Nanobody substitutions against the flagellar assembly protein FliW

The starting design was a 121-residue nanobody directed at FliW from Ignavibacteriota. All structures and outcomes here were computed, and experiments might find different effects on binding.

Target sequence: MKIQNKQFGEIEFEQNSVIKFDEGLLGFEELKQFLLITEKDGFFFWLTSIDQPEIIFPLFSIKLLNEELKPLESVEPFGIVKLDKEPQNITINLKAPVFIDQDNKIGYQKIVENEEYPVDYPLFTNN

Starting nanobody: QVQLQESGGGLVQAGGSLRLSCAASGRTSSIIIMGWFRQAPGKEREFVAAIIWSRGNTNYADSVKGRFTISRDNAKNTVYLQMNSLKPEDTAVYYCAALSVTDDVRLQLYWGQGTQVTVSS

Predicted complex (target, then binder):
């Protein structure tokens, strides 16, 4: 199976690598099938829609961000990143984390009721 | 357009210490994460340590936790790797890496040329 997008070019994958989001993502509820692509650097993860491969969500692992932001879930929690050319404007959505279970190939997004986890947490503050 | 220059590699006996440095130049204001990777002969390049440039948060591979410390000097655009309690299995070429954001809002990973670390038994 293959998809193609501008960021990664051609991506060949097996059906068993597809991650199912039964309810999609907030604002993209119709997109239910994704690939999780990891660069060699291991810092960013790319949740790539199979049905609309041009739609790509930059993810950053909440575990890697800060020890004080410890997740309580057994699956890997990610925040969706809003990129910007100015590092200080880059934010991570801690309010609506994306949870991915790579072993069972399922994912979901939920809203966390904690005032310390805003929608637009500064990922990279002042340089 | 970020350039990275590693230094500090060399030969050291097991149990010893070594400090690597990596100086960044060029568009350094676009750097968001810096870190270290290593590649031993016949193995794939593996993550060692990283630091979020602006926040100072650190992350380490399990194999080096408690022995290695990554730090930064933002004024010098330099990242350091203090390697203590060195073991023969730490022998590798160590690469500095910088992740930066481009003007067209893409992530670009830059690599140094590497510095050899050899730990003798």
């Amino acid at each position: 199976m293959k998809i193609q997008n501008k960021q990664f070019g051609e991506i060949e994958f097996e059906q068993n690598s597809v991650i199912k989001f039964d309810e999609g993502l907030l604002g993209f509820e119709e997109l239910k099938q994704f690939l999780l692509i990891t660069e060699k650097d291991g810092f960013f993860f790319w949740l790539t829609s199979i049905d609309q491969p041009e739609i790509i969500f930059p993810l950053f692992s909440i575990k890697l961000l800060n020890e004080e932001l410890k997740p309580l879930e057994s699956v890997e929690p990610f925040g969706i990143v809003k990129l910007d050319k100015e590092p200080q404007n880059i934010t991570i959505n801690l309010k609506a984390p994306v949870f991915i279970d790579q072993d069972n190939k399922i994912g979901y997004q939920k809203i966390v009721e904690n005032e310390e986890y805003p929608v637009d947490y500064p990922l990279f503050t002042n340089n | 357009q970020v350039q990275l220059q590693e230094s500090g590699g060399g030969l050291v006996q097991a149990g010893g210490s070594l400090r690597l440095s990596c100086a960044a130049s060029g568009r350094t204001s676009s750097i968001i994460i810096m870190g270290w990777f290593r590649q031993a002969p016949g193995k794939e390049r593996e993550f060692v340590a990283a630091i979020i440039w602006s926040r100072g948060n650190t992350n380490y591979a399990d194999s080096v936790k408690g022995r290695f410390t990554i730090s930064r000097d933002n004024a010098k655009n330099t990242v350091y790797l203090q390697m203590n309690s060195l073991k023969p299995e730490d022998t590798a070429v160590y690469y500095c890496a910088a992740l930066s954001v481009t003007d067209d809002v893409r992530l670009q990973l830059y690599w140094g040329q590497g510095t050899q670390v050899t730990v003798s038994s």

Numbering runs sequentially along each chain, without an antibody scheme. The nanobody sat on a largely hydrophobic surface. Its Ile33, Phe37, Ala50 and Leu99 surrounded target Phe43, while Ile32, Leu99 and Leu107 met target Phe44. CDR2 lay against target residues Tyr121 to Thr125, Leu64 and Leu65, and CDR3 reached target Leu83 to Pro87. Each mutant was made from, and compared with, the best design so far, called the incumbent.

1. S54W with V101D was expected to hurt binding severely. In CDR2, Ser54 had touched target Phe124 and hydrogen-bonded to the Thr125 backbone, while CDR3 Val101 had rested on target Lys85 and Pro87. The mutant could not be placed reliably. Either the bulky ring or the new charge could have been responsible, and neither was kept.

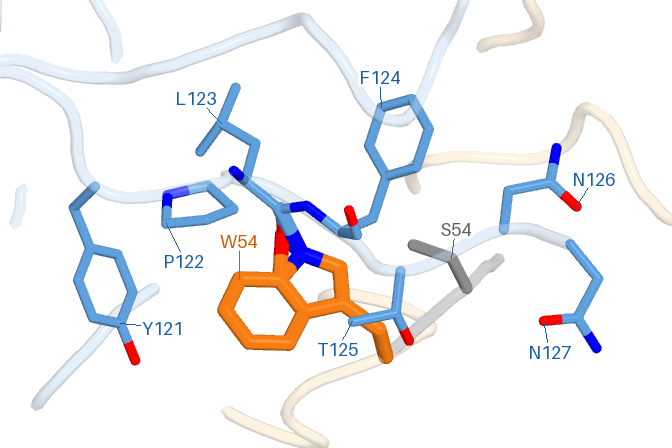
S54W beside target Tyr121 to Asn127, with the old side chain gray, the new one orange and target residues blue. The close-ups each come from a single predicted structure, whose polar contacts are dashed; the description keeps to bonds found in a majority of the models.

2. S54N with V105Y was also expected to hurt badly. CDR3 Val105 had lain against target Leu83, Asp84 and Lys85, where tyrosine may have been too large. With no trustworthy pose, its effect could not be separated from that of Asn54, and the starting design stayed.

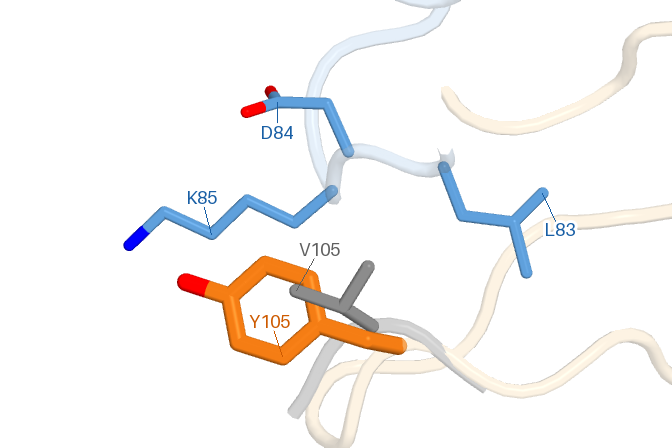
V105Y with target Leu83, Asp84 and Lys85.

3. S54Q with L99G was expected to help. Gln54 kept contact with target Phe124 but lacked serine's hydrogen bond. In CDR3, Gly99 only grazed target Phe43 and Phe44, which leucine had pressed against, and framework Phe37 and Phe47 gained target Gly42 and Leu64, respectively. Removing bulk may have let the nanobody settle, though neither substitution was tested alone. This mutant became the incumbent.

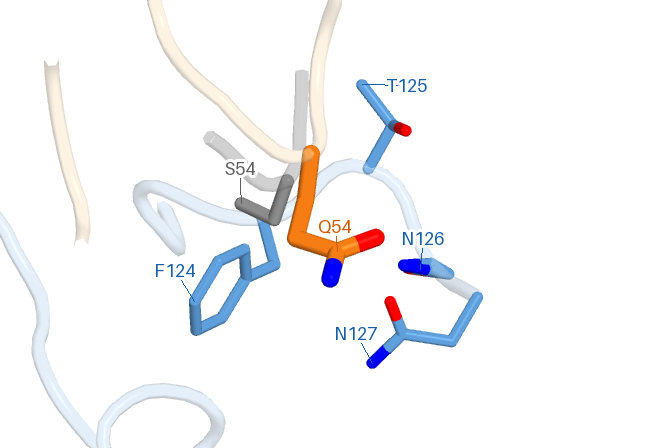
S54Q with target Phe124 to Asn127.

4. For N59G with S100W, the expectation was weaker binding. CDR2 Asn59 had touched target Leu64 and hydrogen-bonded to the Lys63 backbone; glycine lost the bond and most of the contact. In CDR3, Ser100 had skimmed target Phe44, but tryptophan found no lasting partner. Either could have caused the decline, and both were dropped.

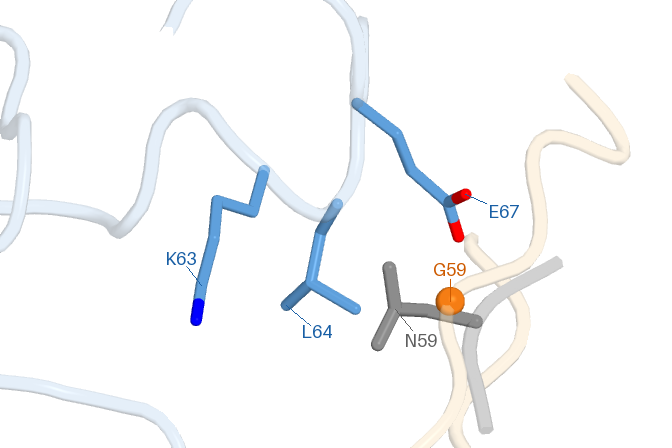
N59G with target Lys63, Leu64 and Glu67.

5. T58H was expected to make little difference. This CDR2 threonine had brushed target Glu67, and histidine brushed both Glu67 and Leu64. The position seemed too peripheral to matter much, and the incumbent stood.

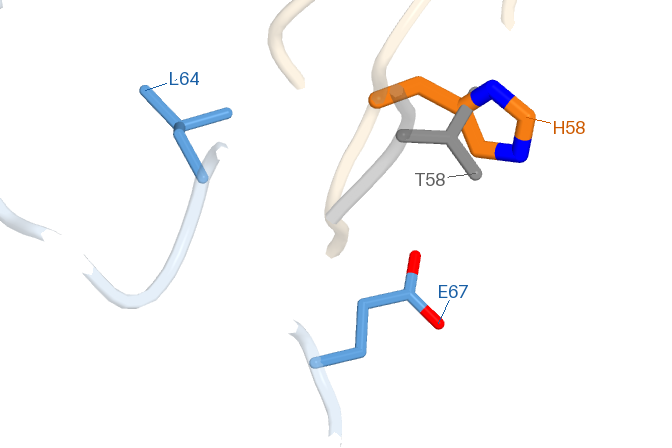
T58H with target Leu64 and Glu67.

6. A97G likewise left expected binding about the same. At the base of CDR3, alanine's methyl group had met target Phe43, which glycine scarcely reached. That small contact appeared dispensable, but removing it brought no gain, so Ala97 stayed.

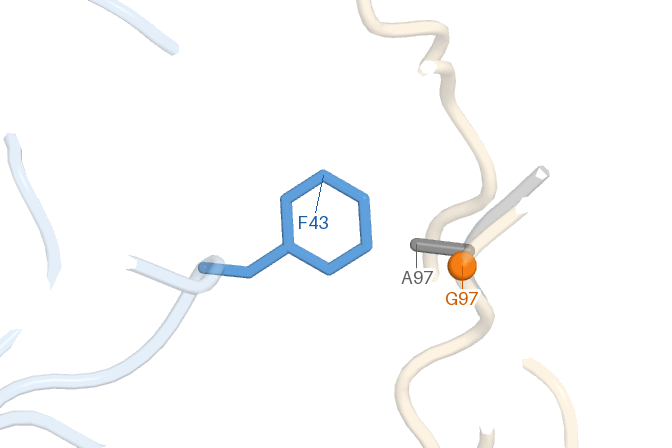
A97G with target Phe43.

7. S30L was expected to strengthen binding. CDR1 Ser30 had made no persistent contact, whereas leucine lay against target Pro87. Binder Ile32 also gained target Phe60 and Leu123, although Val101 lost Pro87. A nonpolar side chain beside the proline ring plausibly extended the hydrophobic interface. The mutant took over as incumbent.

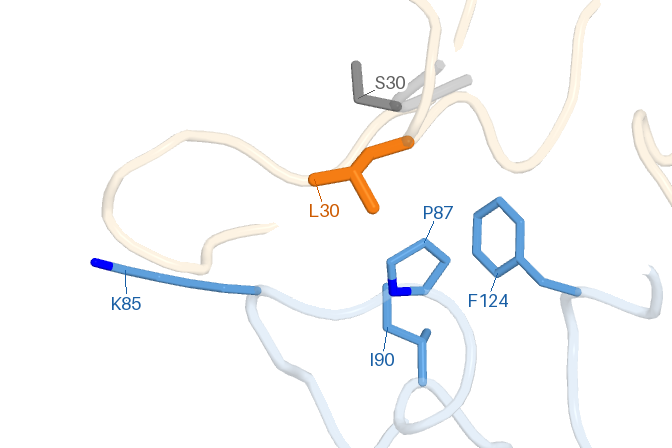
S30L with target Lys85, Pro87, Ile90 and Phe124.

8. G35I was expected to hurt. Gly35, at the end of CDR1, had hardly touched target Phe43. Isoleucine pressed against that ring, but binder Phe37 lost both Phe43 and target Gly42. The added side chain probably took up space the ring needed, and it was not kept.

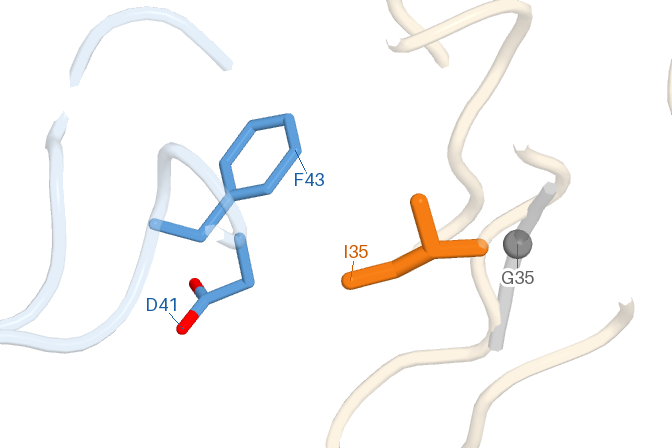
G35I with target Asp41 and Phe43.

9. With R55H came an expected improvement. CDR2 Arg55 had touched target Tyr121 and Thr125 and hydrogen-bonded to Tyr121 and the Pro122 backbone. Histidine retained the Tyr121 packing and the backbone bond, and binder Leu30 gained target Phe124. A compact ring may have suited this spot better than a long, flexible cation, though the contacts did not clearly explain the gain. This became the incumbent.

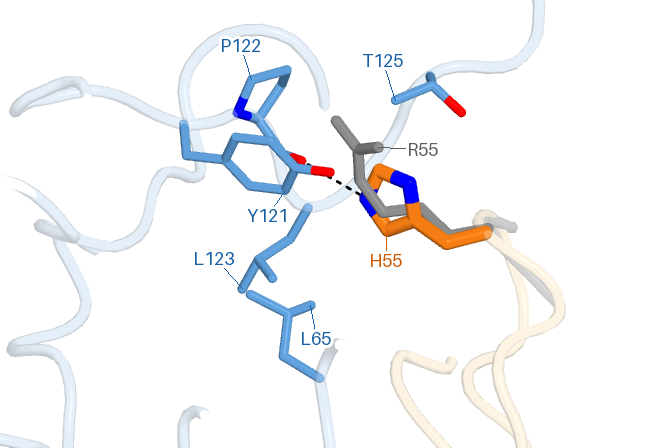
R55H with target Leu65, Tyr121, Pro122, Leu123 and Thr125.

10. L30F with I33P was expected to neither help nor hurt. Phe30 kept target Pro87 and exchanged Phe124 for Ile90. Also in CDR1, Pro33 held isoleucine's contacts with target Phe43 and Phe60 and added Phe44, which binder Ile32 lost. The nonpolar contacts seemed merely redistributed, and the pair was set aside.

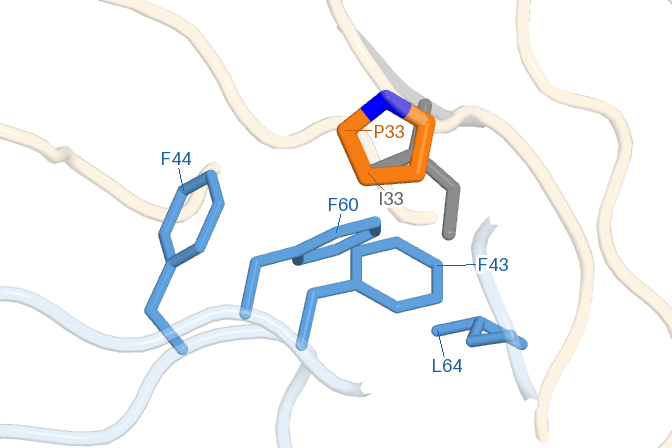
I33P with target Phe43, Phe44, Phe60 and Leu64.

11. No real change was expected from I52Y. CDR2 Ile52 had nestled against target Phe60, Leu64 and Leu65; tyrosine kept only Leu65 and added Leu123. Binder His55 and Asn57 lost their bonds to the target backbone, while His55 gained one to target Tyr121. Gains and losses apparently balanced, so Ile52 remained.

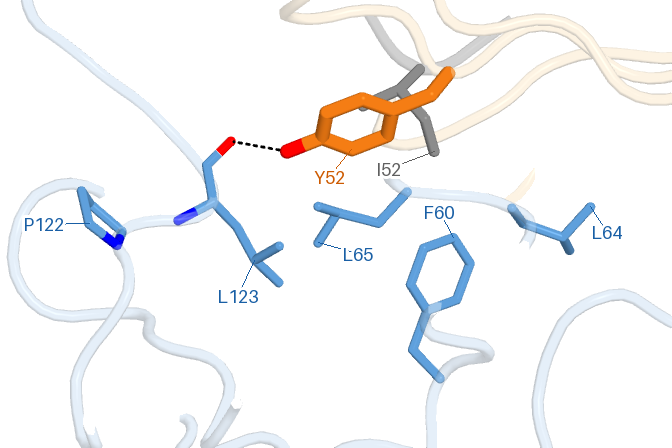
I52Y with target Phe60, Leu64, Leu65, Pro122 and Leu123.

12. G35M was expected to hurt greatly. Methionine reached target Phe43 as glycine had not, but binder Phe37 and Ala97 both lost that ring, and Asn57 lost its bond to the target Leu65 backbone. Even a flexible side chain seemed to crowd the site, and the incumbent held.

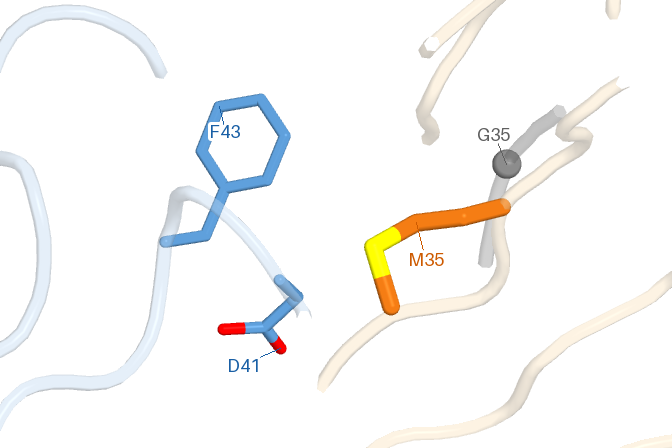
G35M with target Asp41 and Phe43.

13. G35L with G99L carried a large expected penalty. Both glycines had lightly touched target Phe43, yet neither leucine packed against it. Both met target Asp41, and Leu99 also met Phe44. The pose shifted, and binder Leu30 lost target Pro87 and Phe124. Crowding was a likely cause, although the pair did not isolate the return of Leu99. Both glycines stayed.

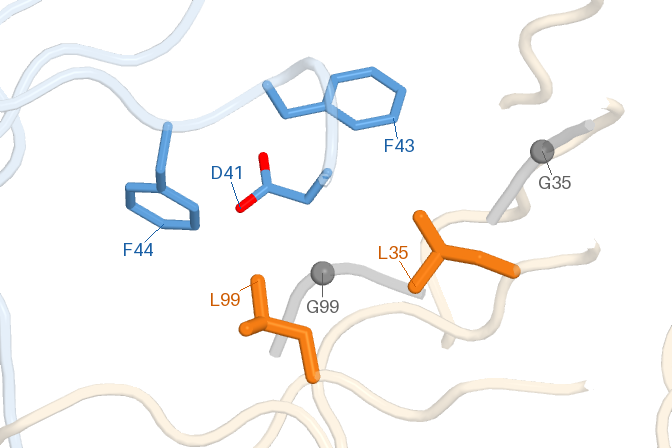
G99L and G35L with target Asp41, Phe43 and Phe44.

14. G99P was expected to weaken binding sharply. Proline packed against target Phe43, Phe44 and Phe124, far more than glycine had. However, binder Gln54 lost target Phe124, and His55 lost its bond to the target Pro122 backbone. Proline's bulk or rigid backbone may have disturbed the fit, and it was rejected.

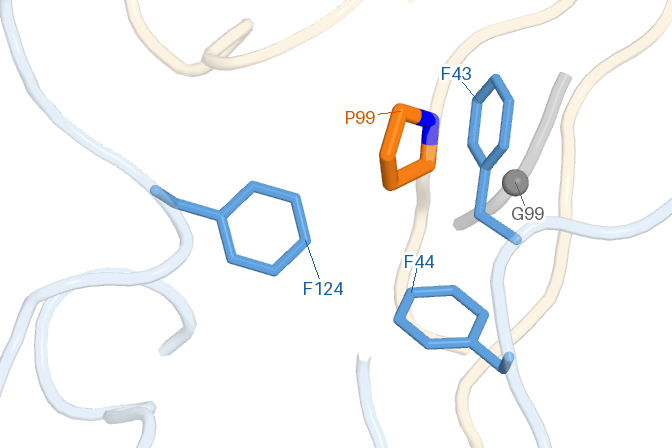
G99P with target Phe43, Phe44 and Phe124.

15. L107F was expected to do substantial harm. CDR3 Leu107 had sat among target Phe44, Trp46 and Leu83. Phenylalanine kept these and added Pro58, Leu59 and Val81, while binder Leu109 lost target Gly42. The contacts alone did not explain the drop, but the ring may have overfilled the pocket. Leu107 was retained.

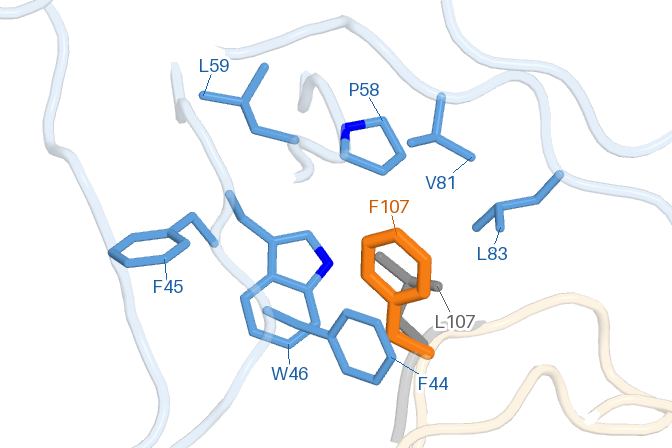
L107F with target Phe44, Phe45, Trp46, Pro58, Leu59, Val81 and Leu83.

16. G35S was expected to hurt. Serine made closer contact with target Phe43 than glycine had, and binder Ala97 lost that ring. Since the Ala97 contact had seemed dispensable, crowding or a hydroxyl in nonpolar surroundings was the likelier cause. The incumbent was unchanged.

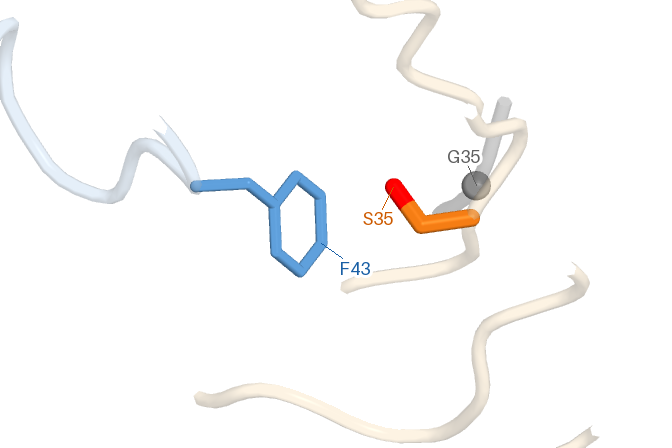
G35S with target Phe43.

The best design carried S30L, S54Q, R55H and L99G. It had a confidently modelled interface and was expected to bind far better than the start.

Final nanobody: QVQLQESGGGLVQAGGSLRLSCAASGRTSLIIIMGWFRQAPGKEREFVAAIIWQHGNTNYADSVKGRFTISRDNAKNTVYLQMNSLKPEDTAVYYCAAGSVTDDVRLQLYWGQGTQVTVSS

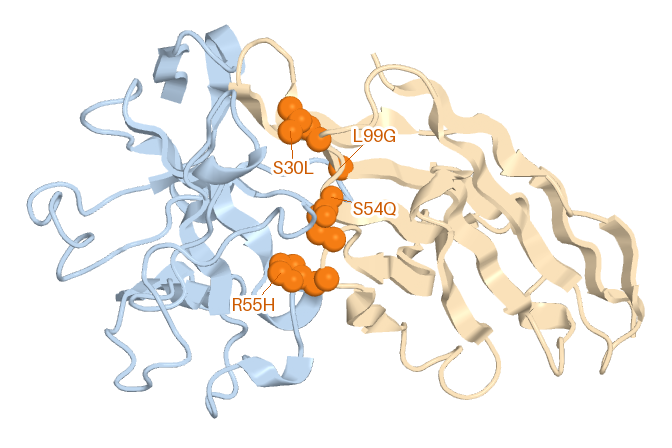
The final complex, with the target pale blue, the binder pale orange and side chains that differ from the start as orange spheres.

The predictions favored a nonpolar surface that left room for target Phe43 and Phe44. Binder Ile33, Phe37, Ala50, Ala97 and Leu109 surrounded the first ring, and Ile32 and Leu107 met the second. Glycine beat every alternative tried at binder position 35, and the best design also had glycine at 99. Leucine suited position 107 much better than phenylalanine, while a hydrophobic residue at 30 covered target Pro87.

Around this core, the favored design used Ile52 against target Phe60, Leu64 and Leu65, Gln54 against target Phe124, and Val101 and Val105 near target Leu83. Polar side chains suited the exposed target backbone, with binder His55 bonding to Pro122, Asn57 to Leu65, and Asn59 to Lys63 and Leu64. Framework Glu44 added a salt bridge to target Lys40. The predictions argued against any side chain at 35, proline at 99 and extra bulk at 107, even where these made more contact with the target.